Student: The target is a pyruvate kinase C-terminal domain-containing protein: MAPSARRWRLHHHQRQEETMADTEVRTVYYDTPGKQHTSRTLALAKQRADDLGISTVRVATTPGATGVIATTQFVDQQVIVITHAAGFREPNSQELTAENREAIEAAGGRILTCQHALGGISRAVREKWGTYAIDEFVAQTLRIFGEGTKVCVEIALMAADAGLVSVGEPCLAIAGTGRGADTAVVLTPVNVKSFFDLRVHEVLAKPRLA

The starting minibinder is: DEEMEERIEEVEEEIEELEEAVENGSASPEELEERVNKLFFSLYDLYAETDDDEKEEVIEQLMIELVYIRQEIKEMQ

Here is the predicted structure of the unmutated complex.
């Protein structure tokens, strides 16, 4: 029986109704961004993954703690942990520690380290010539919804182009404004070439003003 | 602060007790799994509450220890 439509007849009661009504999902809007929300963000995402039968979760991590937490909490899902590209901060460097890498893999997670979907050569162009390229405009547009939202979309594209997830199936993407997680979305990923077919279906949590 | 340090020390102590229980077989795998899950959630809360890099690193190391303890428990089953 549709919960909000009083004019509906009781015929929905007689058999599992095929008329799918609107979906109502609570969104948590945090007063501040930051890692203090990591446990709650992951719990909200875990509950929704279970409710929807989602089997794959993508998590951005920088030093690795969020990746360890995610892989230990999402025991029924395949967790893909996305790091910064090698050399993001300094040549030949990676912020993910060996210890966190081992723990993520021991817990059954997979790790992706590769070029960022929304910032590769575009950043080099900006640094050398002071001009912005299309990738950076796309990234800034997504940042209207928060840094974590932009990262969630970015890591979904990266995992799809790495062949680690099937496009066309809903998944969780989890990210933050820095260390930790403060943003979680349900989305259907695409390959980067098909970017404008990507759909964000639900926002489970994000900073309200950032 | 001092309250946070005490909470971390309590978790460290509970992890040591858990390790002993796994080594001597004094509890069922089901009981051990429940204790592991409670400790993970305690560490998640501590991680969220601290902005001290030194405490954060300790909490991360404790989570890593629990990952390996949980693997050991799974091998018992």

Tutor: All structures and binding effects discussed here are computed, not measured in a laboratory.

Student: The first round is V67I, in binder helix 3, where the valine rests against the target's A103, A106 and A107. What happens?

Tutor: It probably ranks lower, so the starting design remains the template. No reliable binding pose emerges, perhaps because the extra methyl group is awkward to fit here.

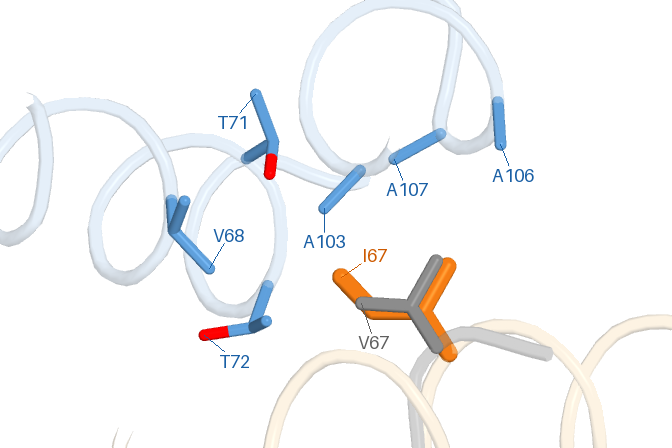
V67I near target A103, A106 and A107, with the old side chain gray, the new one orange and target residues blue. Throughout, dashed lines are the polar contacts of just the one model drawn; some don't hold up in repeat predictions, and the text doesn't count them.

Student: What about I59V, also in helix 3? The isoleucine has no consistent contact with the target.

Tutor: Predicted binding is stronger, and I59V enters the template. Valine makes no consistent contact either, so the contacts don't explain the gain.

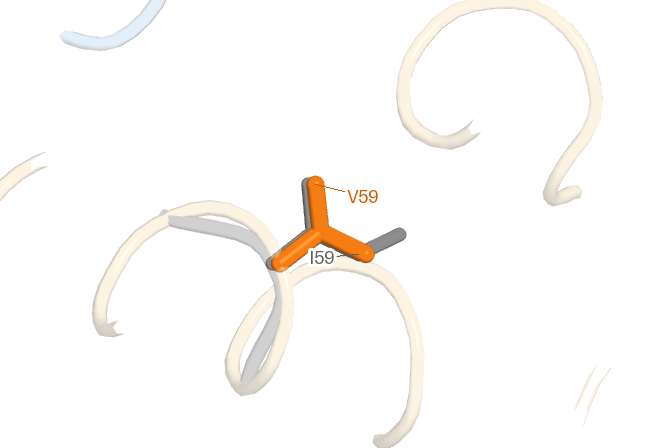
I59V, with no target residue near enough to draw.

Student: Next is Y47V, in helix 2. The tyrosine packs against target K35, T38, A65 and I69, and its backbone hydrogen-bonds to K35.

Tutor: This is expected to be a far weaker binder, with no dependable pose, and Y47 stays. Valine is likely too short to span the surface the ring covers.

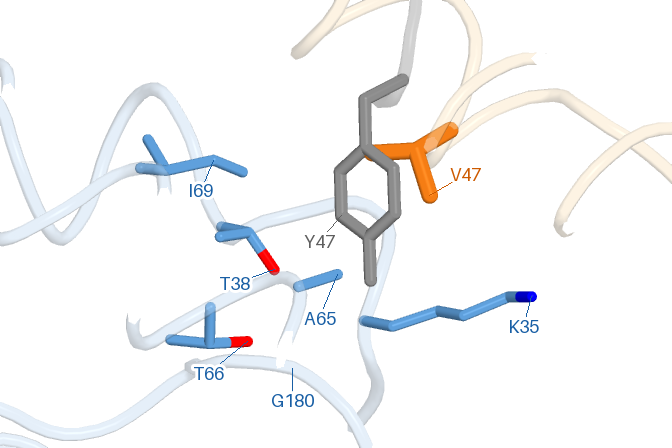
Y47V beside target K35, T38, A65 and I69.

Student: And F41L, in the same helix, where the phenylalanine only grazes target Q73?

Tutor: Predicted affinity is about the same, and the template is unchanged. Leucine has no lasting target contact, which suggests the ring contributes little.

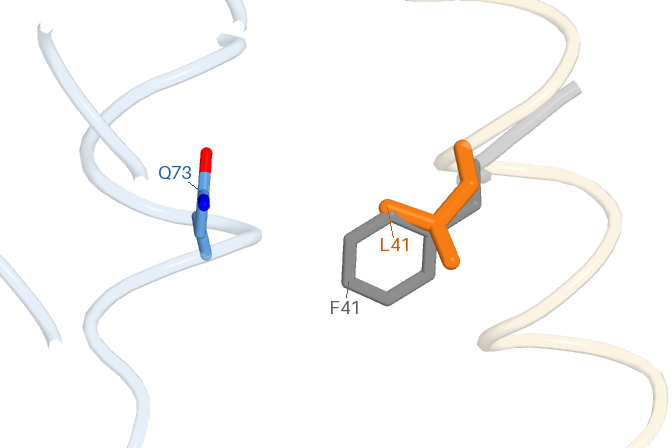
F41L near target Q73.

Student: How does A48D fare? This helix 2 alanine sits against target Q36.

Tutor: It ranks far higher and is carried forward. Aspartate packs against target Q36, T38 and S39, hydrogen-bonding to the backbone of T38 and S39 and to the S39 side chain. Its carboxylate probably satisfies exposed backbone NH groups, which alanine's methyl cannot do.

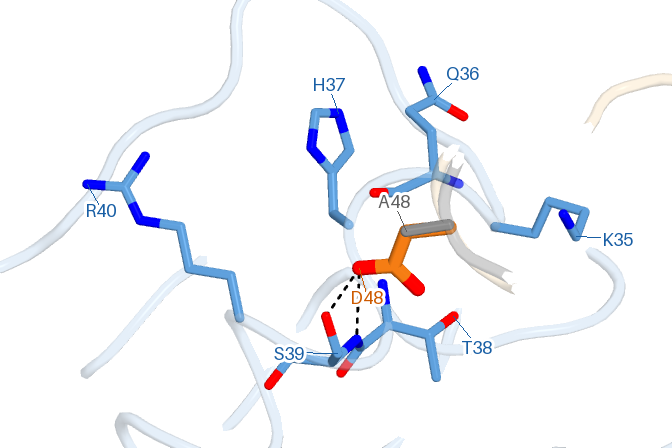
A48D with target residues K35 through R40.

Student: Now Y47L, replacing the tyrosine that lies across target K35, T38, A65 and I69.

Tutor: Predicted binding is much weaker, so the template keeps Y47. The model finds no convincing pose. Leucine is longer than valine, but a hydrophobic side chain alone apparently cannot replace the broad, flat ring.

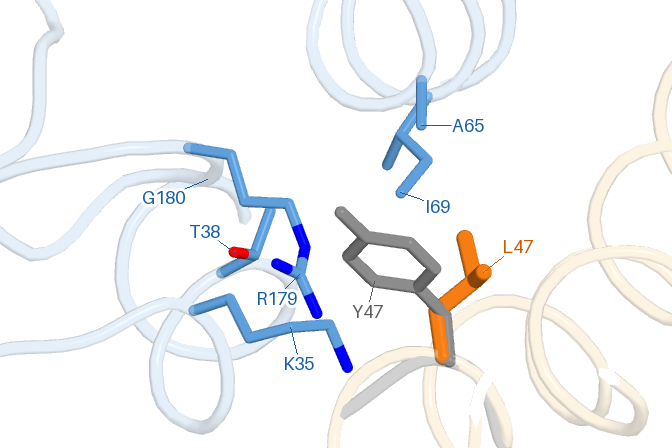
Y47L overlaid on the template's pose, near target K35, T38, A65 and I69.

Student: What does R70V do? The arginine, in helix 3, hydrogen-bonds to the backbone of target T72.

Tutor: Predicted affinity is lower, and R70 stays. Valine makes no regular target contact, and binder V67 loses its packing on target A107, although binder D53 gains a salt bridge to target R179. Arginine's reach may matter, as may valine's poorer fit to a helix.

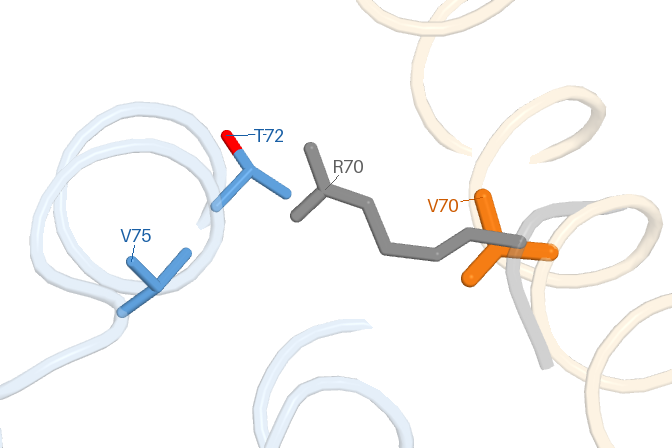
R70V near target T72 and V75.

Student: Then comes M63F, in helix 3, where methionine packs against target I69.

Tutor: It is expected to be a stronger binder and becomes the template. Phenylalanine also meets I69, plausibly offering it a firmer hydrophobic surface. Binder Y44 gains packing and a backbone hydrogen bond with target S39, plus a hydrogen bond to the backbone of target T72. Binder Y47 and V67 lose contact with target A65 and A106 respectively, so the interface seems to settle differently.

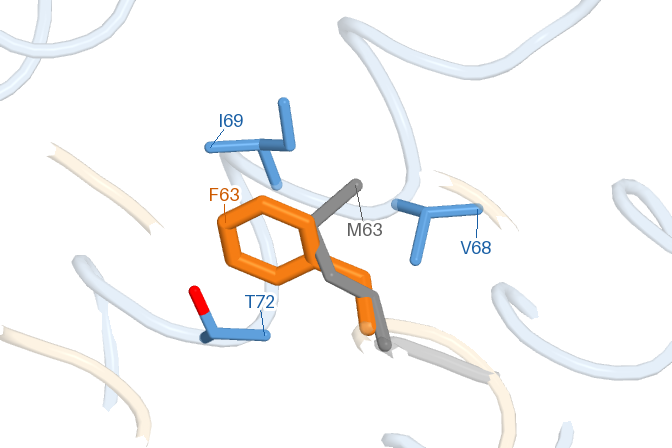
M63F beside target V68, I69 and T72.

Student: What about V67I on this template, where the valine packs against target A107?

Tutor: This time it ranks about level, and V67 is retained. Isoleucine leans on target T72 instead. Binder Y47 regains target A65, while binder Q71 loses its packing on target A106. The shifted interface may accommodate the extra bulk, but neither attempt shows a benefit.

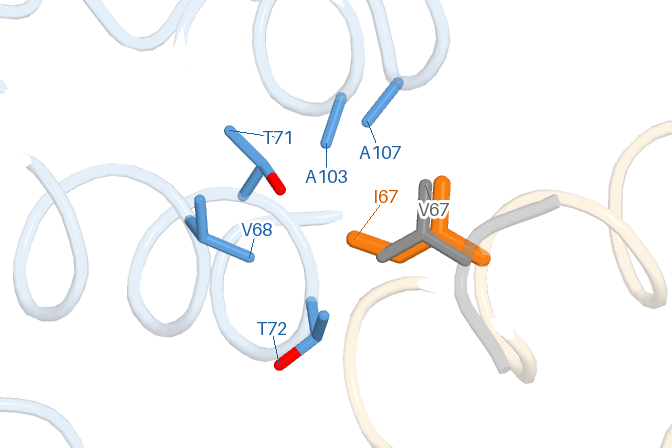
V67I near target T72, A103 and A107.

Student: Next is E2A, in helix 1. The glutamate has no stable contact with the target.

Tutor: Predicted binding is essentially unchanged, and so is the template. Alanine makes none either, as expected so far from the interface.

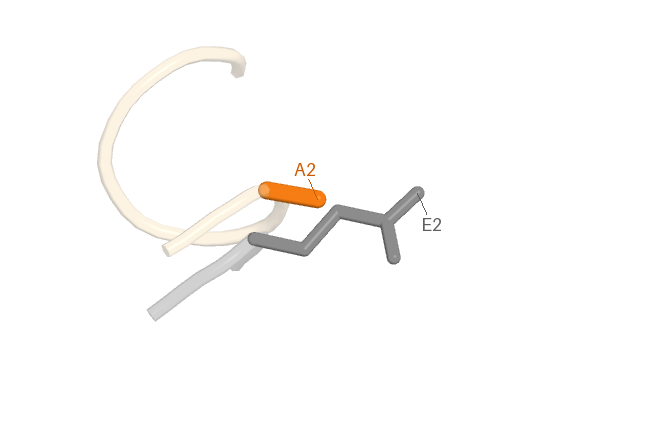
E2A, with no target residue close enough to show.

Student: And E60D, in helix 3, where the glutamate lies against target A65?

Tutor: That ranks lower and is dropped. Aspartate only brushes A65. Binder Y44 loses hydrogen bonds to target S39 and the T72 backbone, and binder D48 loses one it has by now with the target's R40 backbone, though binder T50 gains one to target K35. Since the charge is preserved, glutamate's extra length probably helps seat the binder.

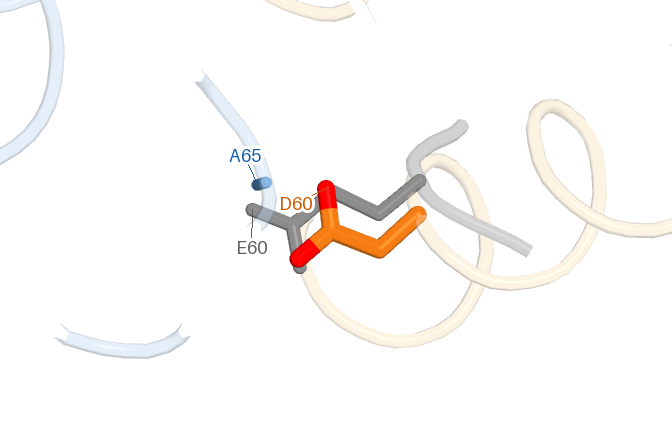
E60D beside target A65.

Student: How about N37Q, in helix 2? The asparagine has no persistent target contact.

Tutor: There is little change in predicted affinity, and N37 stays. Even the longer glutamine finds no steady partner on the target.

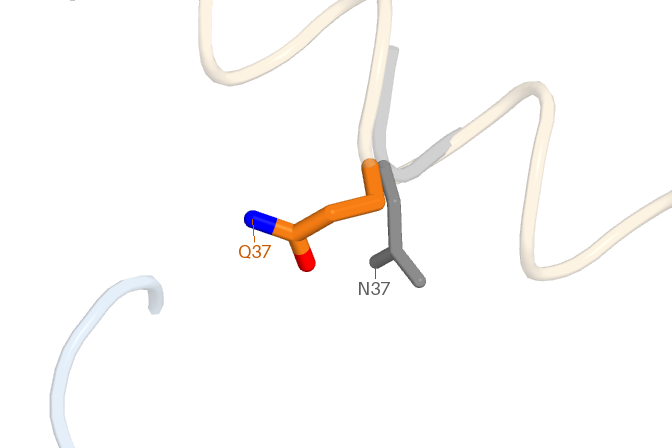
N37Q, with no target residue within drawing range.

Student: Now F40T, in helix 2, where the ring packs against target T72.

Tutor: The variant is expected to be a weaker binder, so F40 remains. Threonine scarcely reaches T72. Binder Y44 gains hydrogen bonds to target Q73 but loses its bond to target S39. Binder D48's bond to target R40 and binder E56's salt bridge to target K35 also go. The large ring likely braces helix 2 in a position that supports those contacts.

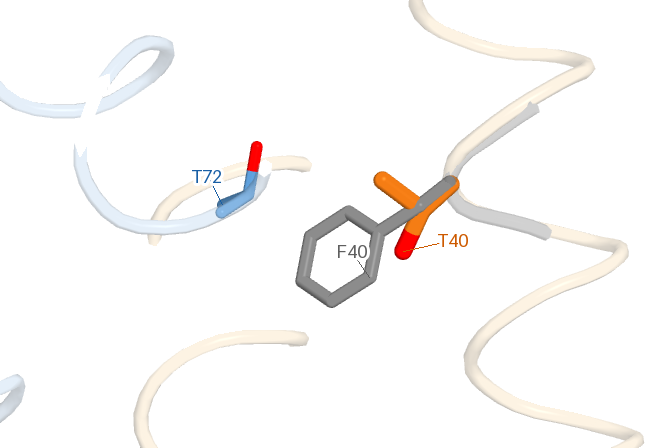
F40T beside target T72.

Student: What happens with D48N? The aspartate packs against target Q36, T38 and S39, and hydrogen-bonds to the S39 side chain and the backbone of T38, S39 and R40.

Tutor: Predicted affinity is far lower, no trustworthy pose is found, and D48 is kept. Asparagine is nearly the same size, but it lacks the charge and swaps an accepting oxygen for a donating NH2. Together with alanine's showing, this suggests the site wants a carboxylate facing its backbone NH groups.

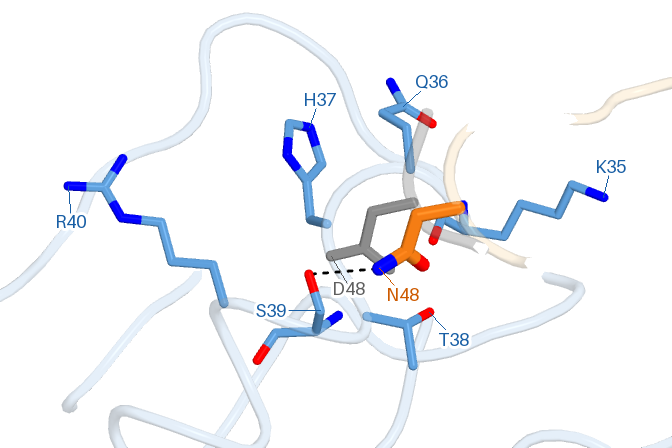
D48N with target residues K35 through R40.

Student: And R70P? In this template, the arginine only lightly touches target T71, T72 and V75.

Tutor: It ranks far lower, without a credible pose, and the template stands. Such light contacts hardly explain the drop. Proline has no backbone NH for helical hydrogen bonding, so it probably distorts helix 3.

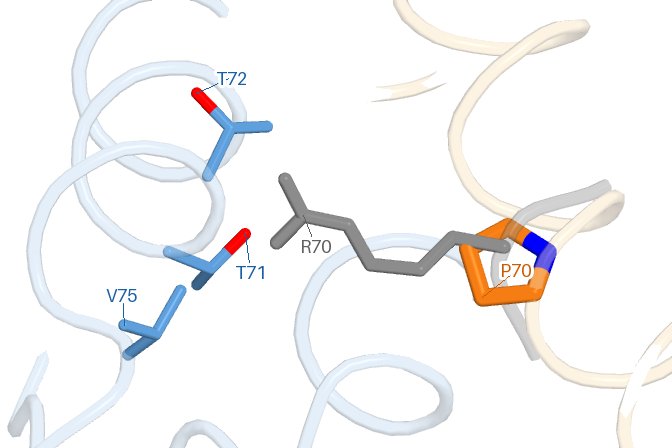
R70P overlaid on the template's pose, near target T71, T72 and V75.

Student: What about Y47S? The tyrosine now packs against target K35, T38 and I69, with its backbone still bonded to K35.

Tutor: Predicted binding is far weaker, again with no reliable pose, and Y47 stays. Serine offers a hydroxyl but little packing surface. Like valine and leucine, it lacks the large aromatic ring, which is the likely common cause.

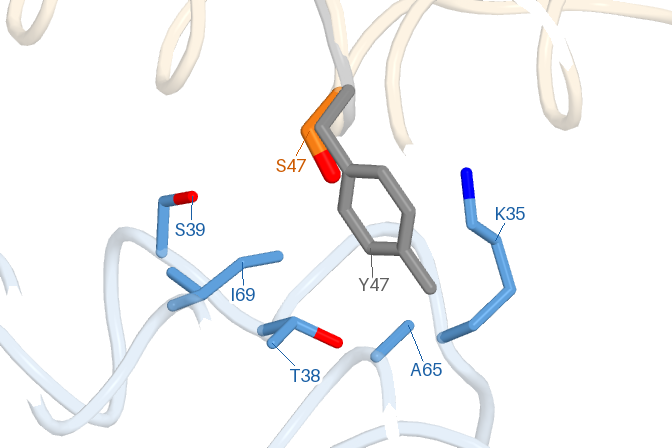
Y47S overlaid on the template's pose, near target K35, T38, S39, A65 and I69.

Student: Which design ranks highest overall?

Tutor: The one carrying A48D/I59V/M63F. It is expected to be a far stronger binder than the start, and its interface is modelled with confidence: DEEMEERIEEVEEEIEELEEAVENGSASPEELEERVNKLFFSLYDLYDETDDDEKEEVVEQLFIELVYIRQEIKEMQ

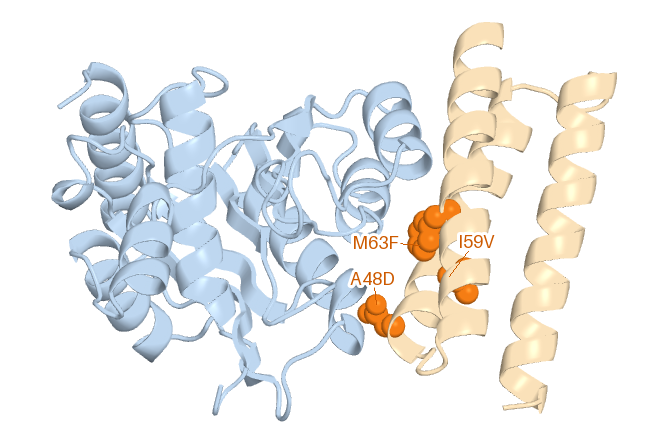
The final complex, with the target pale blue, the binder pale orange and side chains that differ from the start as orange spheres.

Student: So what does this target want from a binder?

Tutor: The predictions favor two features above all: an aspartate at binder position 48, hydrogen-bonding to the target's T38 to R40 backbone, and a tyrosine at 47, covering target K35, T38 and I69. They also favor phenylalanines at binder positions 40 and 63, against target T72 and I69 respectively, and a glutamate at 60, long enough to reach target A65. Valine suffices at 67, arginine is preferred at 70, and valine at 59 helps for reasons the contacts don't reveal.

Binder Y44 spans target S39, I69, T72 and Q73, binder E56 forms salt bridges with target K35 and R179, and binder I64 packs against target E99 and A103, though no substitution tests these three.

The predictions argue against smaller side chains at binder positions 40, 47 and 60, alanine or asparagine at 48, and valine or especially proline at 70. The substitutions tried at 2, 37 and 41, which have little or no target contact, make almost no predicted difference.